Biochemist: The target is a WYL domain-containing protein from Alphaproteobacteria, possibly just one domain of it.

Target sequence: MSDPRLKLLEAIAHKKIVAASYNGATIRLAPHLLFQRHGDLFLSALNLSKNWRSEDEKQLGQFKLAGLATLELIDENFTPLPSYEAQPPRSDDVLVLGV

Starting minibinder: MSEEELLRALERLKIGLGEALEFFEILERSGEDNRRLFRVIYRFYRRMLREAEREVRRSGASREVLEELREVRGLFEELERMYFEYMRKVEESQ

The predicted pose of the binder on its target:
Amino acid sequence: MSDPRLKLLEAIAHKKIVAASYNGATIRLAPHLLFQRHGDLFLSALNLSKNWRSEDEKQLGQFKLAGLATLELIDENFTPLPSYEAQPPRSDDVLVLGV
Amino acid sequence: MSEEELLRALERLKIGLGEALEFFEILERSGEDNRRLFRVIYRFYRRMLREAEREVRRSGASREVLEELREVRGLFEELERMYFEYMRKVEESQ
């Protein structure tokens, strides 16, 4: 399976961590929500490669799917953020799948 | 929820169901056993439809809202048909 859309659907469905190349660096993401904006797919995910100061400061980032390269499922699960709400960032975004 | 907000939510759900139908087609053509992913997507949209139906009942739905809901239900029924057909087909291939 090489389609990154399908990998993200699987990751969201099973709460699996993914690795991807973003801006020239390999990052690990906890994918919470896949949504569409103006015909482009976006991922709302926690960037696990950032140095978060506390659990309270963790927040989802927004990643355009086209900007994520070499996407791979990792055999490691995540627990969704306690503050997570299953809705996209903007009122006109289209929800596709969420944890 | 206002009638305008409800109509917009139903329109977005309709678009999302269209995406789900496309994903089912792609997953079916992959030749892999995607029963678990089909189930998660199907159950997600079943829940979304049930929530939309509850909101429509609570809001005292207009004819326009009921028409939009009917369209959403039609797309979900198509998704449901694909889901059960897929499950049957994969079961028979084992």

Structural biologist: Every structure and outcome here comes from a prediction model, with nothing measured in a lab.

Biochemist: What does replacing the binder's Ile15 with Thr do?

Structural biologist: It is predicted to weaken binding. Ile15, in the first helix, rests against the target's Val94, and with Thr the model cannot place the binder reliably. A smaller, polar side chain probably suits that hydrophobic partner poorly. The starting design remains the parent sequence.

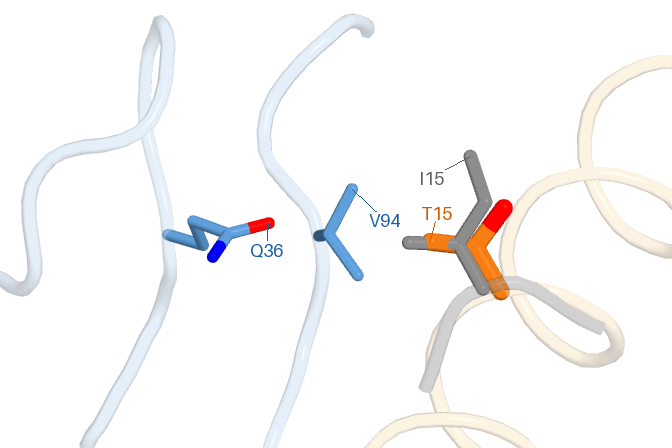
Binder Ile15 to Thr beside target Gln36 and Val94, with the old side chain gray, the new one orange and target residues blue. These views use one predicted model apiece and draw its polar contacts as dashes; the text counts only contacts that most of the models share.

Biochemist: And Arg36 to Val, in the binder's second helix?

Structural biologist: Predicted binding is about the same, so Arg stays. Val still touches the target's His14 but gives up Arg's hydrogen bond to it, which suggests that bond is dispensable. Elsewhere, binder Ile41 gains contact with target Leu97, while binder Leu27 loses target Leu6.

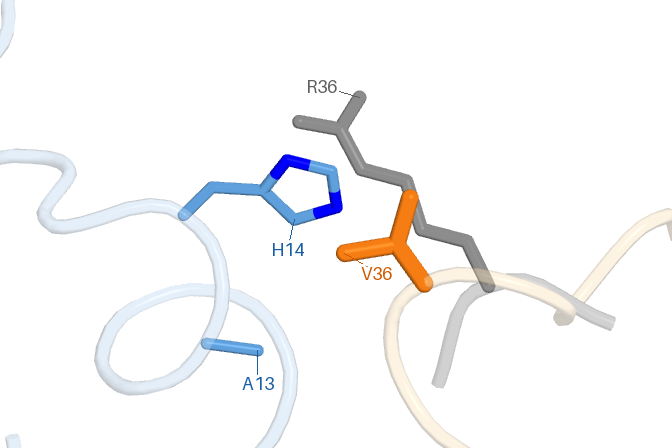
Binder Arg36 to Val, with target Ala13 and His14.

Biochemist: What about Glu22 to Lys, in the first helix?

Structural biologist: That ranks worse. Glu22 forms a salt bridge with the target's Arg5, whereas Lys finds no lasting partner. It puts a positive charge near another, where there was an attractive pair. The parent sequence keeps Glu.

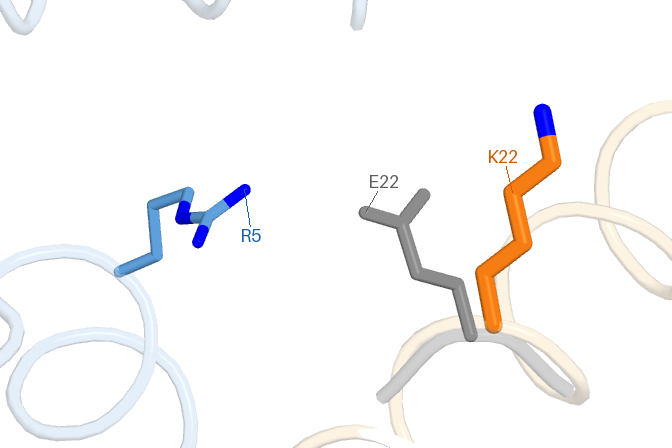
Binder Glu22 to Lys, with target Arg5.

Biochemist: How does Phe44 to Lys fare?

Structural biologist: The design is far less likely to bind, by the model, and is dropped. From the second helix, Phe44 lies against Leu95 and Leu97 on a target strand. Lys leaves the binding arrangement uncertain, plausibly because a flexible, charged chain cannot stand in for a hydrophobic ring.

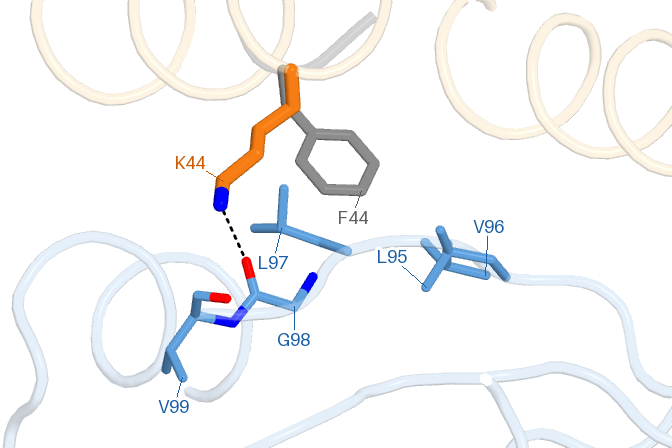
Binder Phe44 to Lys, with target Leu95, Val96, Leu97, Gly98 and Val99.

Biochemist: Back in the first helix, what comes of Ile26 to Tyr?

Structural biologist: Predicted binding is much weaker, so Ile stays. It meets Leu6 on a target helix, while the Tyr variant has no dependable placement. The long ring and its hydroxyl may be too much for a spot that suits a compact aliphatic group.

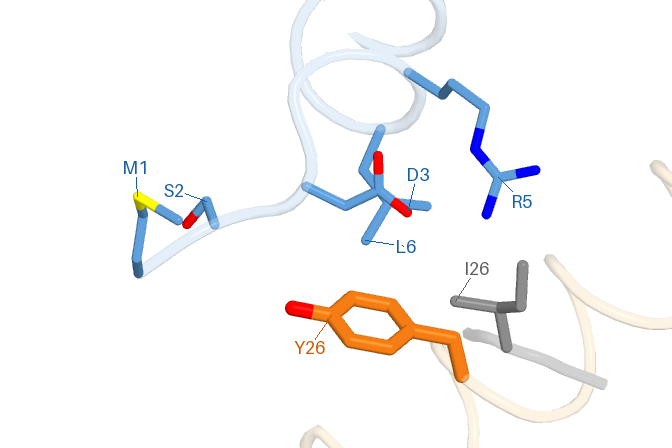
Binder Ile26 to Tyr, with target Met1, Ser2, Asp3, Arg5 and Leu6.

Biochemist: Suppose the replacement is Phe44 to Tyr.

Structural biologist: It scores below the parent sequence and is set aside. Phe's contacts with target Leu95 and Leu97 give way to a complex the model is unsure of. Only a hydroxyl is added, so I infer that a polar tip, or its extra length, fits badly here.

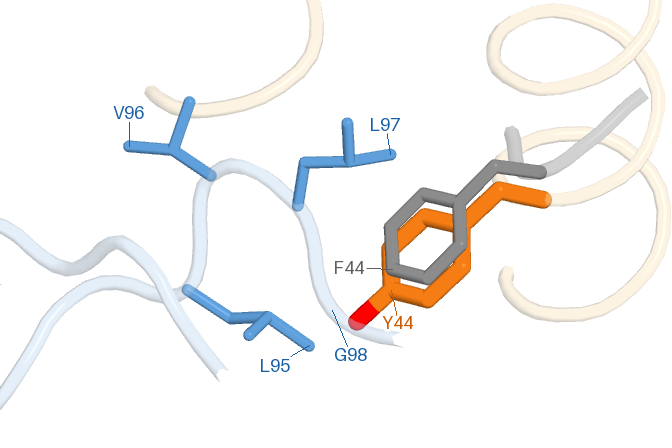
Binder Phe44 to Tyr, with target Leu95, Val96, Leu97 and Gly98.

Biochemist: What happens with Glu32 to Arg, in the loop between those binder helices?

Structural biologist: This is predicted to strengthen binding. Glu only grazes the target's Met1, and Arg lightly touches both Met1 and Glu10. Such faint contacts explain little, though a positive charge should be more welcome near Glu10 than a negative one. Arg32 joins the parent sequence.

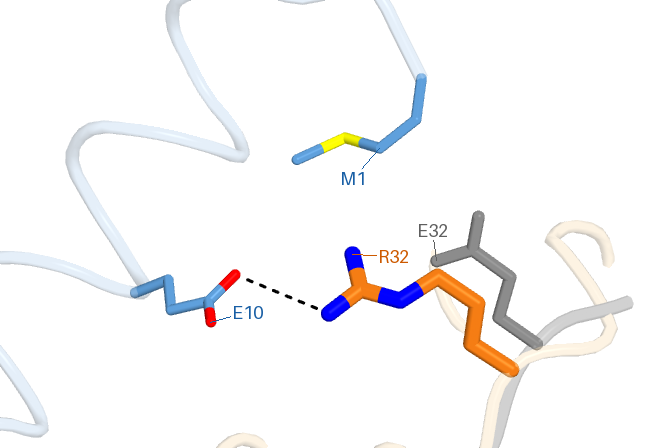
Binder Glu32 to Arg, with target Met1 and Glu10.

Biochemist: On that background, what does Glu22 to Gln do?

Structural biologist: Predicted binding is weaker, and Glu is retained. Gln has nearly the same shape but no charge, and the salt bridge to target Arg5 goes with nothing stable in its place. Together with the Lys round, this points to the negative charge itself being useful.

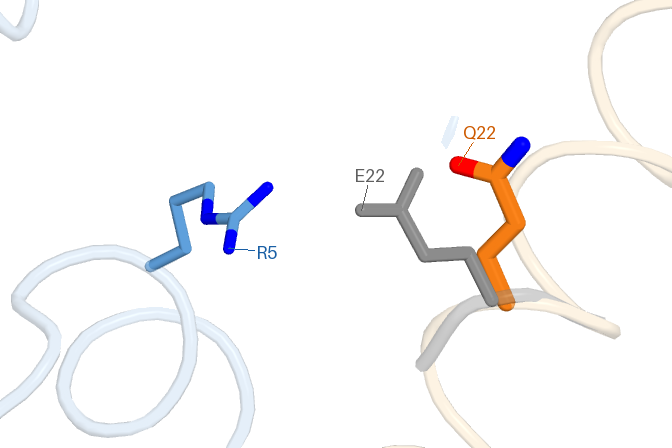
Binder Glu22 to Gln, with target Arg5.

Biochemist: And its neighbor, Phe23 to Tyr?

Structural biologist: That ranks far worse and is discarded. Phe23 spans the target's Arg5, Leu9 and Val96, while Tyr trades Val96 for Leu6. The binder also loses Glu22's salt bridge, Leu27's contact with target Leu6 and Met48's with target Leu95. Accommodating the hydroxyl seems to disturb the wider interface.

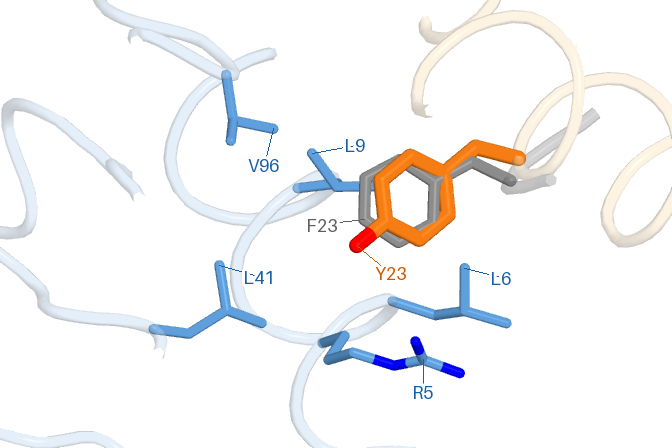
Binder Phe23 to Tyr, with target Arg5, Leu6, Leu9, Leu41 and Val96.

Biochemist: How about Tyr45 to Trp, in the second helix?

Structural biologist: By the model it is less likely to bind, so Tyr stays. Trp preserves the hydrogen bond to the target's Val96 backbone and adds packing against Leu95 and Val96. Binder Leu37 also reaches target Glu10, and binder Arg47 bonds to the target's Val99 backbone. But the salt bridge from binder Glu22 to target Arg5 disappears, which may outweigh those gains.

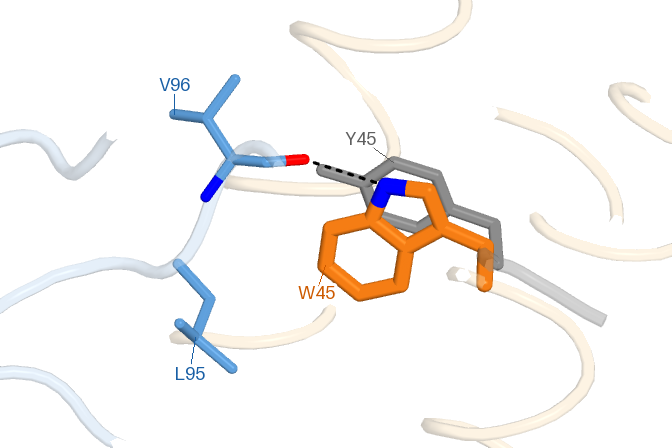
Binder Tyr45 to Trp, with target Leu95 and Val96.

Biochemist: What does Phe44 to Tyr give with Arg32 now present?

Structural biologist: It scores far below the parent sequence. Again the model cannot settle on a complex once Phe's packing against target Leu95 and Leu97 is altered. Two backgrounds now favor the unsubstituted ring, and Phe remains.

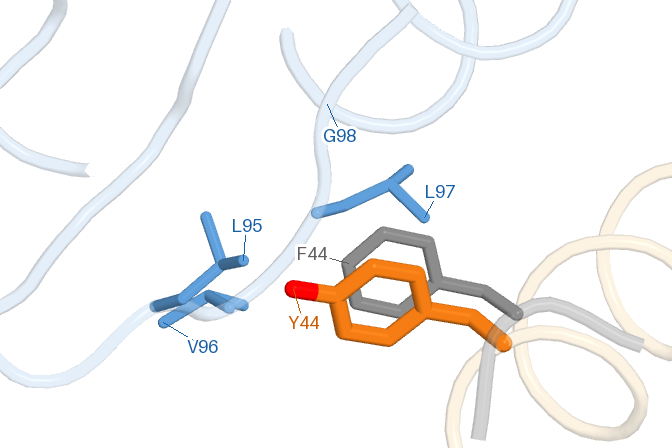
Binder Phe44 to Tyr, with target Leu95, Val96, Leu97 and Gly98.

Biochemist: What is the effect of Ile15 to Leu?

Structural biologist: It is predicted to weaken binding greatly, and is not kept. Leu still meets the target's Val94, though binder Met48 loses target Leu95. That hardly accounts for so large a drop. Since the two residues are isomers, the position of the branch may matter.

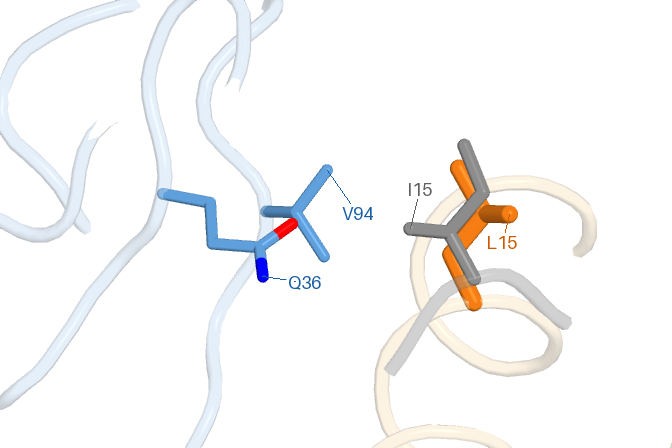
Binder Ile15 to Leu, with target Gln36 and Val94.

Biochemist: And Phe23 to Trp?

Structural biologist: Predicted binding is far weaker, so Phe stays. Of its target partners Arg5, Leu9 and Val96, Trp holds only Leu9. Binder Glu22 loses its salt bridge too, and binder Ile26 parts from target Leu6. As with Tyr, a larger ring appears to displace its neighbors.

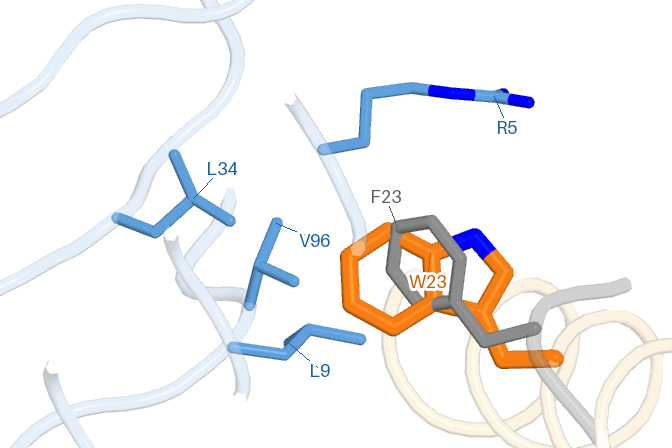
Binder Phe23 to Trp, with target Arg5, Leu9, Leu34 and Val96.

Biochemist: In the second helix, how does Leu37 to Val turn out?

Structural biologist: The design is much more likely to bind, by the model. Leu touches only the target's Leu9, whereas Val meets Leu9, Glu10 and Ala13, and binder Ile41 now reaches Leu9 as well. The shorter side chain may let the two helices sit closer. Val37 is carried forward with Arg32.

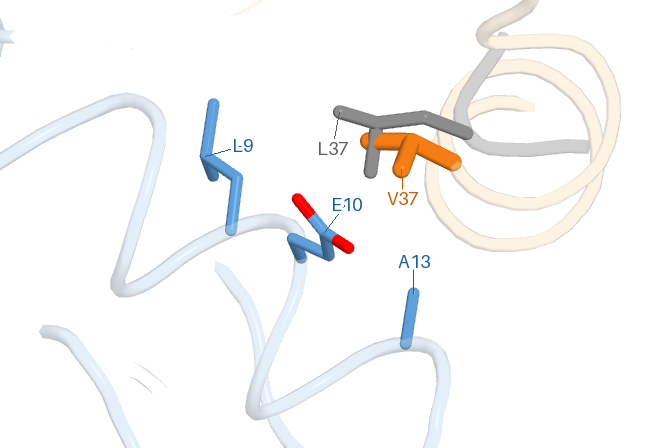
Binder Leu37 to Val, with target Leu9, Glu10 and Ala13.

Biochemist: What about Glu19 to Ala, in the first helix?

Structural biologist: It ranks far worse than the new parent sequence and is dropped. Glu19 hydrogen-bonds to Gln36 on a target strand, which Ala scarcely reaches. The cost could come from the lost bond or from the space left empty, and this round cannot separate them.

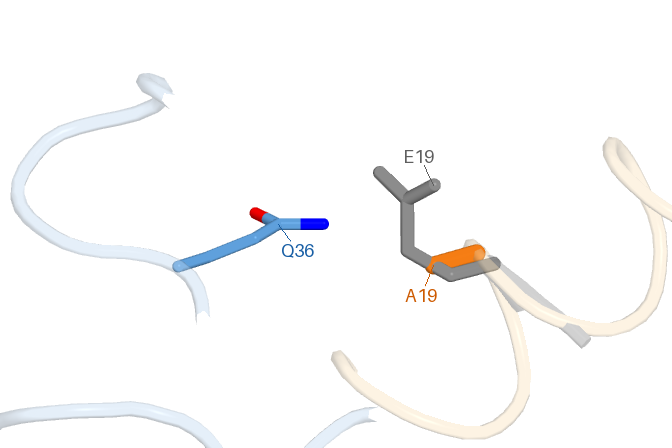
Binder Glu19 to Ala, with target Gln36.

Biochemist: And Gly16 to Lys, in the same helix?

Structural biologist: That scores well below the parent sequence, a large drop, so Gly remains. It just brushes the target's Val94 and Leu95, and the Lys variant cannot be positioned with confidence. Probably the helix passes too near the strand to admit a long, charged side chain.

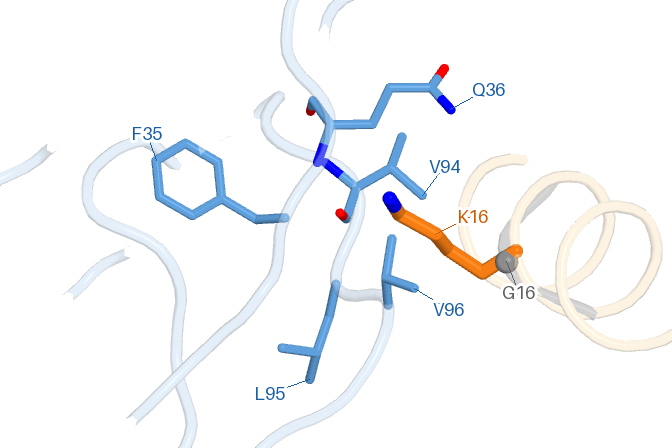
Binder Gly16 to Lys, laid onto the parent sequence's pose, with target Phe35, Gln36, Val94, Leu95 and Val96.

Biochemist: What does Ile15 to Val do?

Structural biologist: Predicted binding is much weaker, and Ile stays. Val retains the contact with target Val94, so the contacts offer no explanation. With Thr, Leu and Val all behind Ile, I suspect the site needs both its length and its branching.

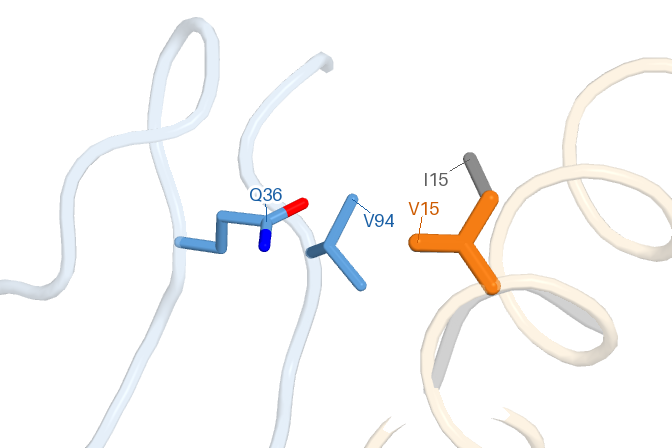
Binder Ile15 to Val, with target Gln36 and Val94.

Biochemist: Returning to the binder's loop, how does Arg32 to Ala fare?

Structural biologist: It is far less likely to bind, by the model. In the current parent sequence, Arg32 leans on target Met1 and forms a salt bridge with target Glu10, and Ala sustains neither. This suggests Arg contributes something beyond removing the original negative charge, and it is kept.

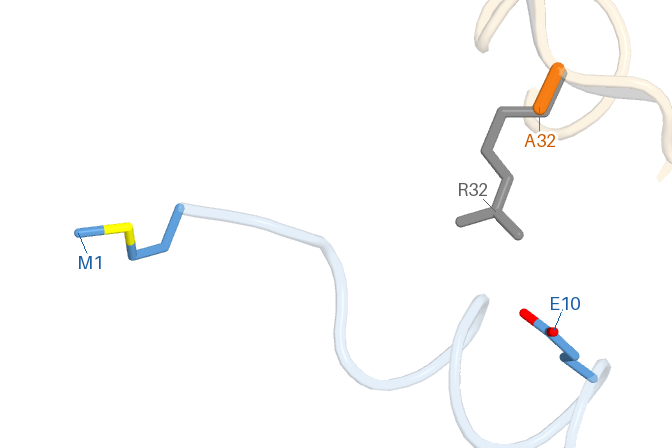
Binder Arg32 to Ala, with target Met1 and Glu10.

Biochemist: And Glu19 to Met?

Structural biologist: This ranks better and becomes the parent sequence. Met exchanges the hydrogen bond to target Gln36 for packing against Gln36 and Val96. Binder Val40 gains target Leu97, although Val37 loses target Leu9 and Ala13, and binder Ile41 loses Leu9. Given the Ala result, filling this space seems to matter more than the hydrogen bond.

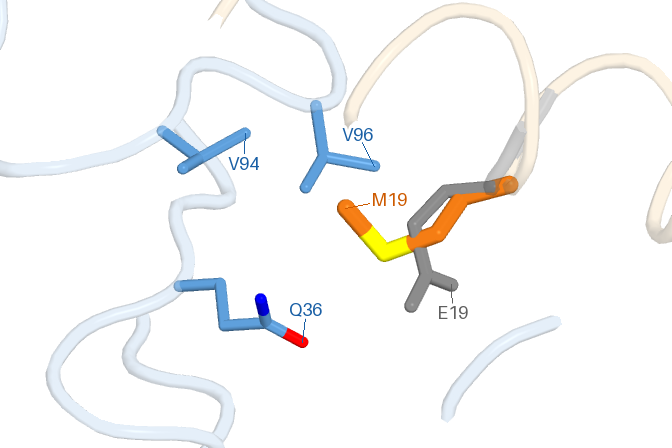
Binder Glu19 to Met, with target Gln36, Val94 and Val96.

Biochemist: Which design is best overall?

Structural biologist: The one combining Glu19 to Met, Glu32 to Arg and Leu37 to Val. It ranks far better than the start, and its interface is predicted with confidence.

Final sequence: MSEEELLRALERLKIGLGMALEFFEILERSGRDNRRVFRVIYRFYRRMLREAEREVRRSGASREVLEELREVRGLFEELERMYFEYMRKVEESQ

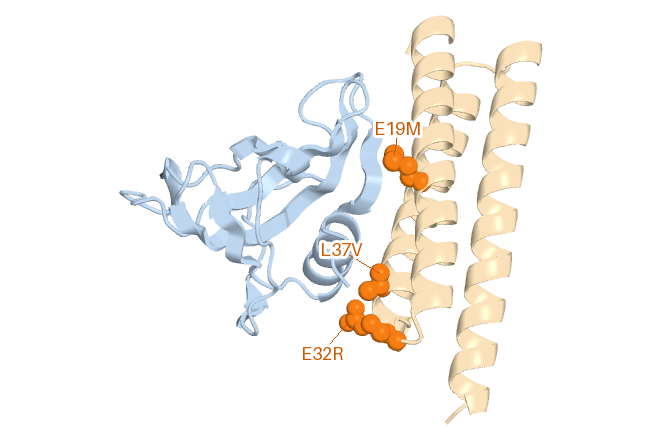
The whole final complex, with the target pale blue, the binder pale orange and side chains that differ from the start as orange spheres.

Biochemist: So what does this target want from a binder?

Structural biologist: The predictions favor closely fitted hydrophobic side chains over two patches. Along the target strand from Val94 to Gly98, the binder uses Ile15, Met19 and Phe44, with little Gly16 apparently leaving room and Tyr45 hydrogen-bonding to the backbone. Against the target helix from Arg5 to His14, it uses aliphatic Ile26 and a small Val37, while Phe23 bridges both patches. Binder Arg12, Leu27, Val40, Ile41 and Met48 also make contact, but none is varied here.

The predictions also favor complementary charges, with an acidic residue at binder position 22 for target Arg5 and Arg at 32 for target Glu10. Binder position 36 tolerates either Arg or Val.

They argue against larger rings at binder positions 23 and 45, Tyr at 26 or 44, Lys at 16 or 44, and Ala at 19 or 32. Even close relatives of Ile15 weaken predicted binding, so matching shape appears to count as much as matching chemistry.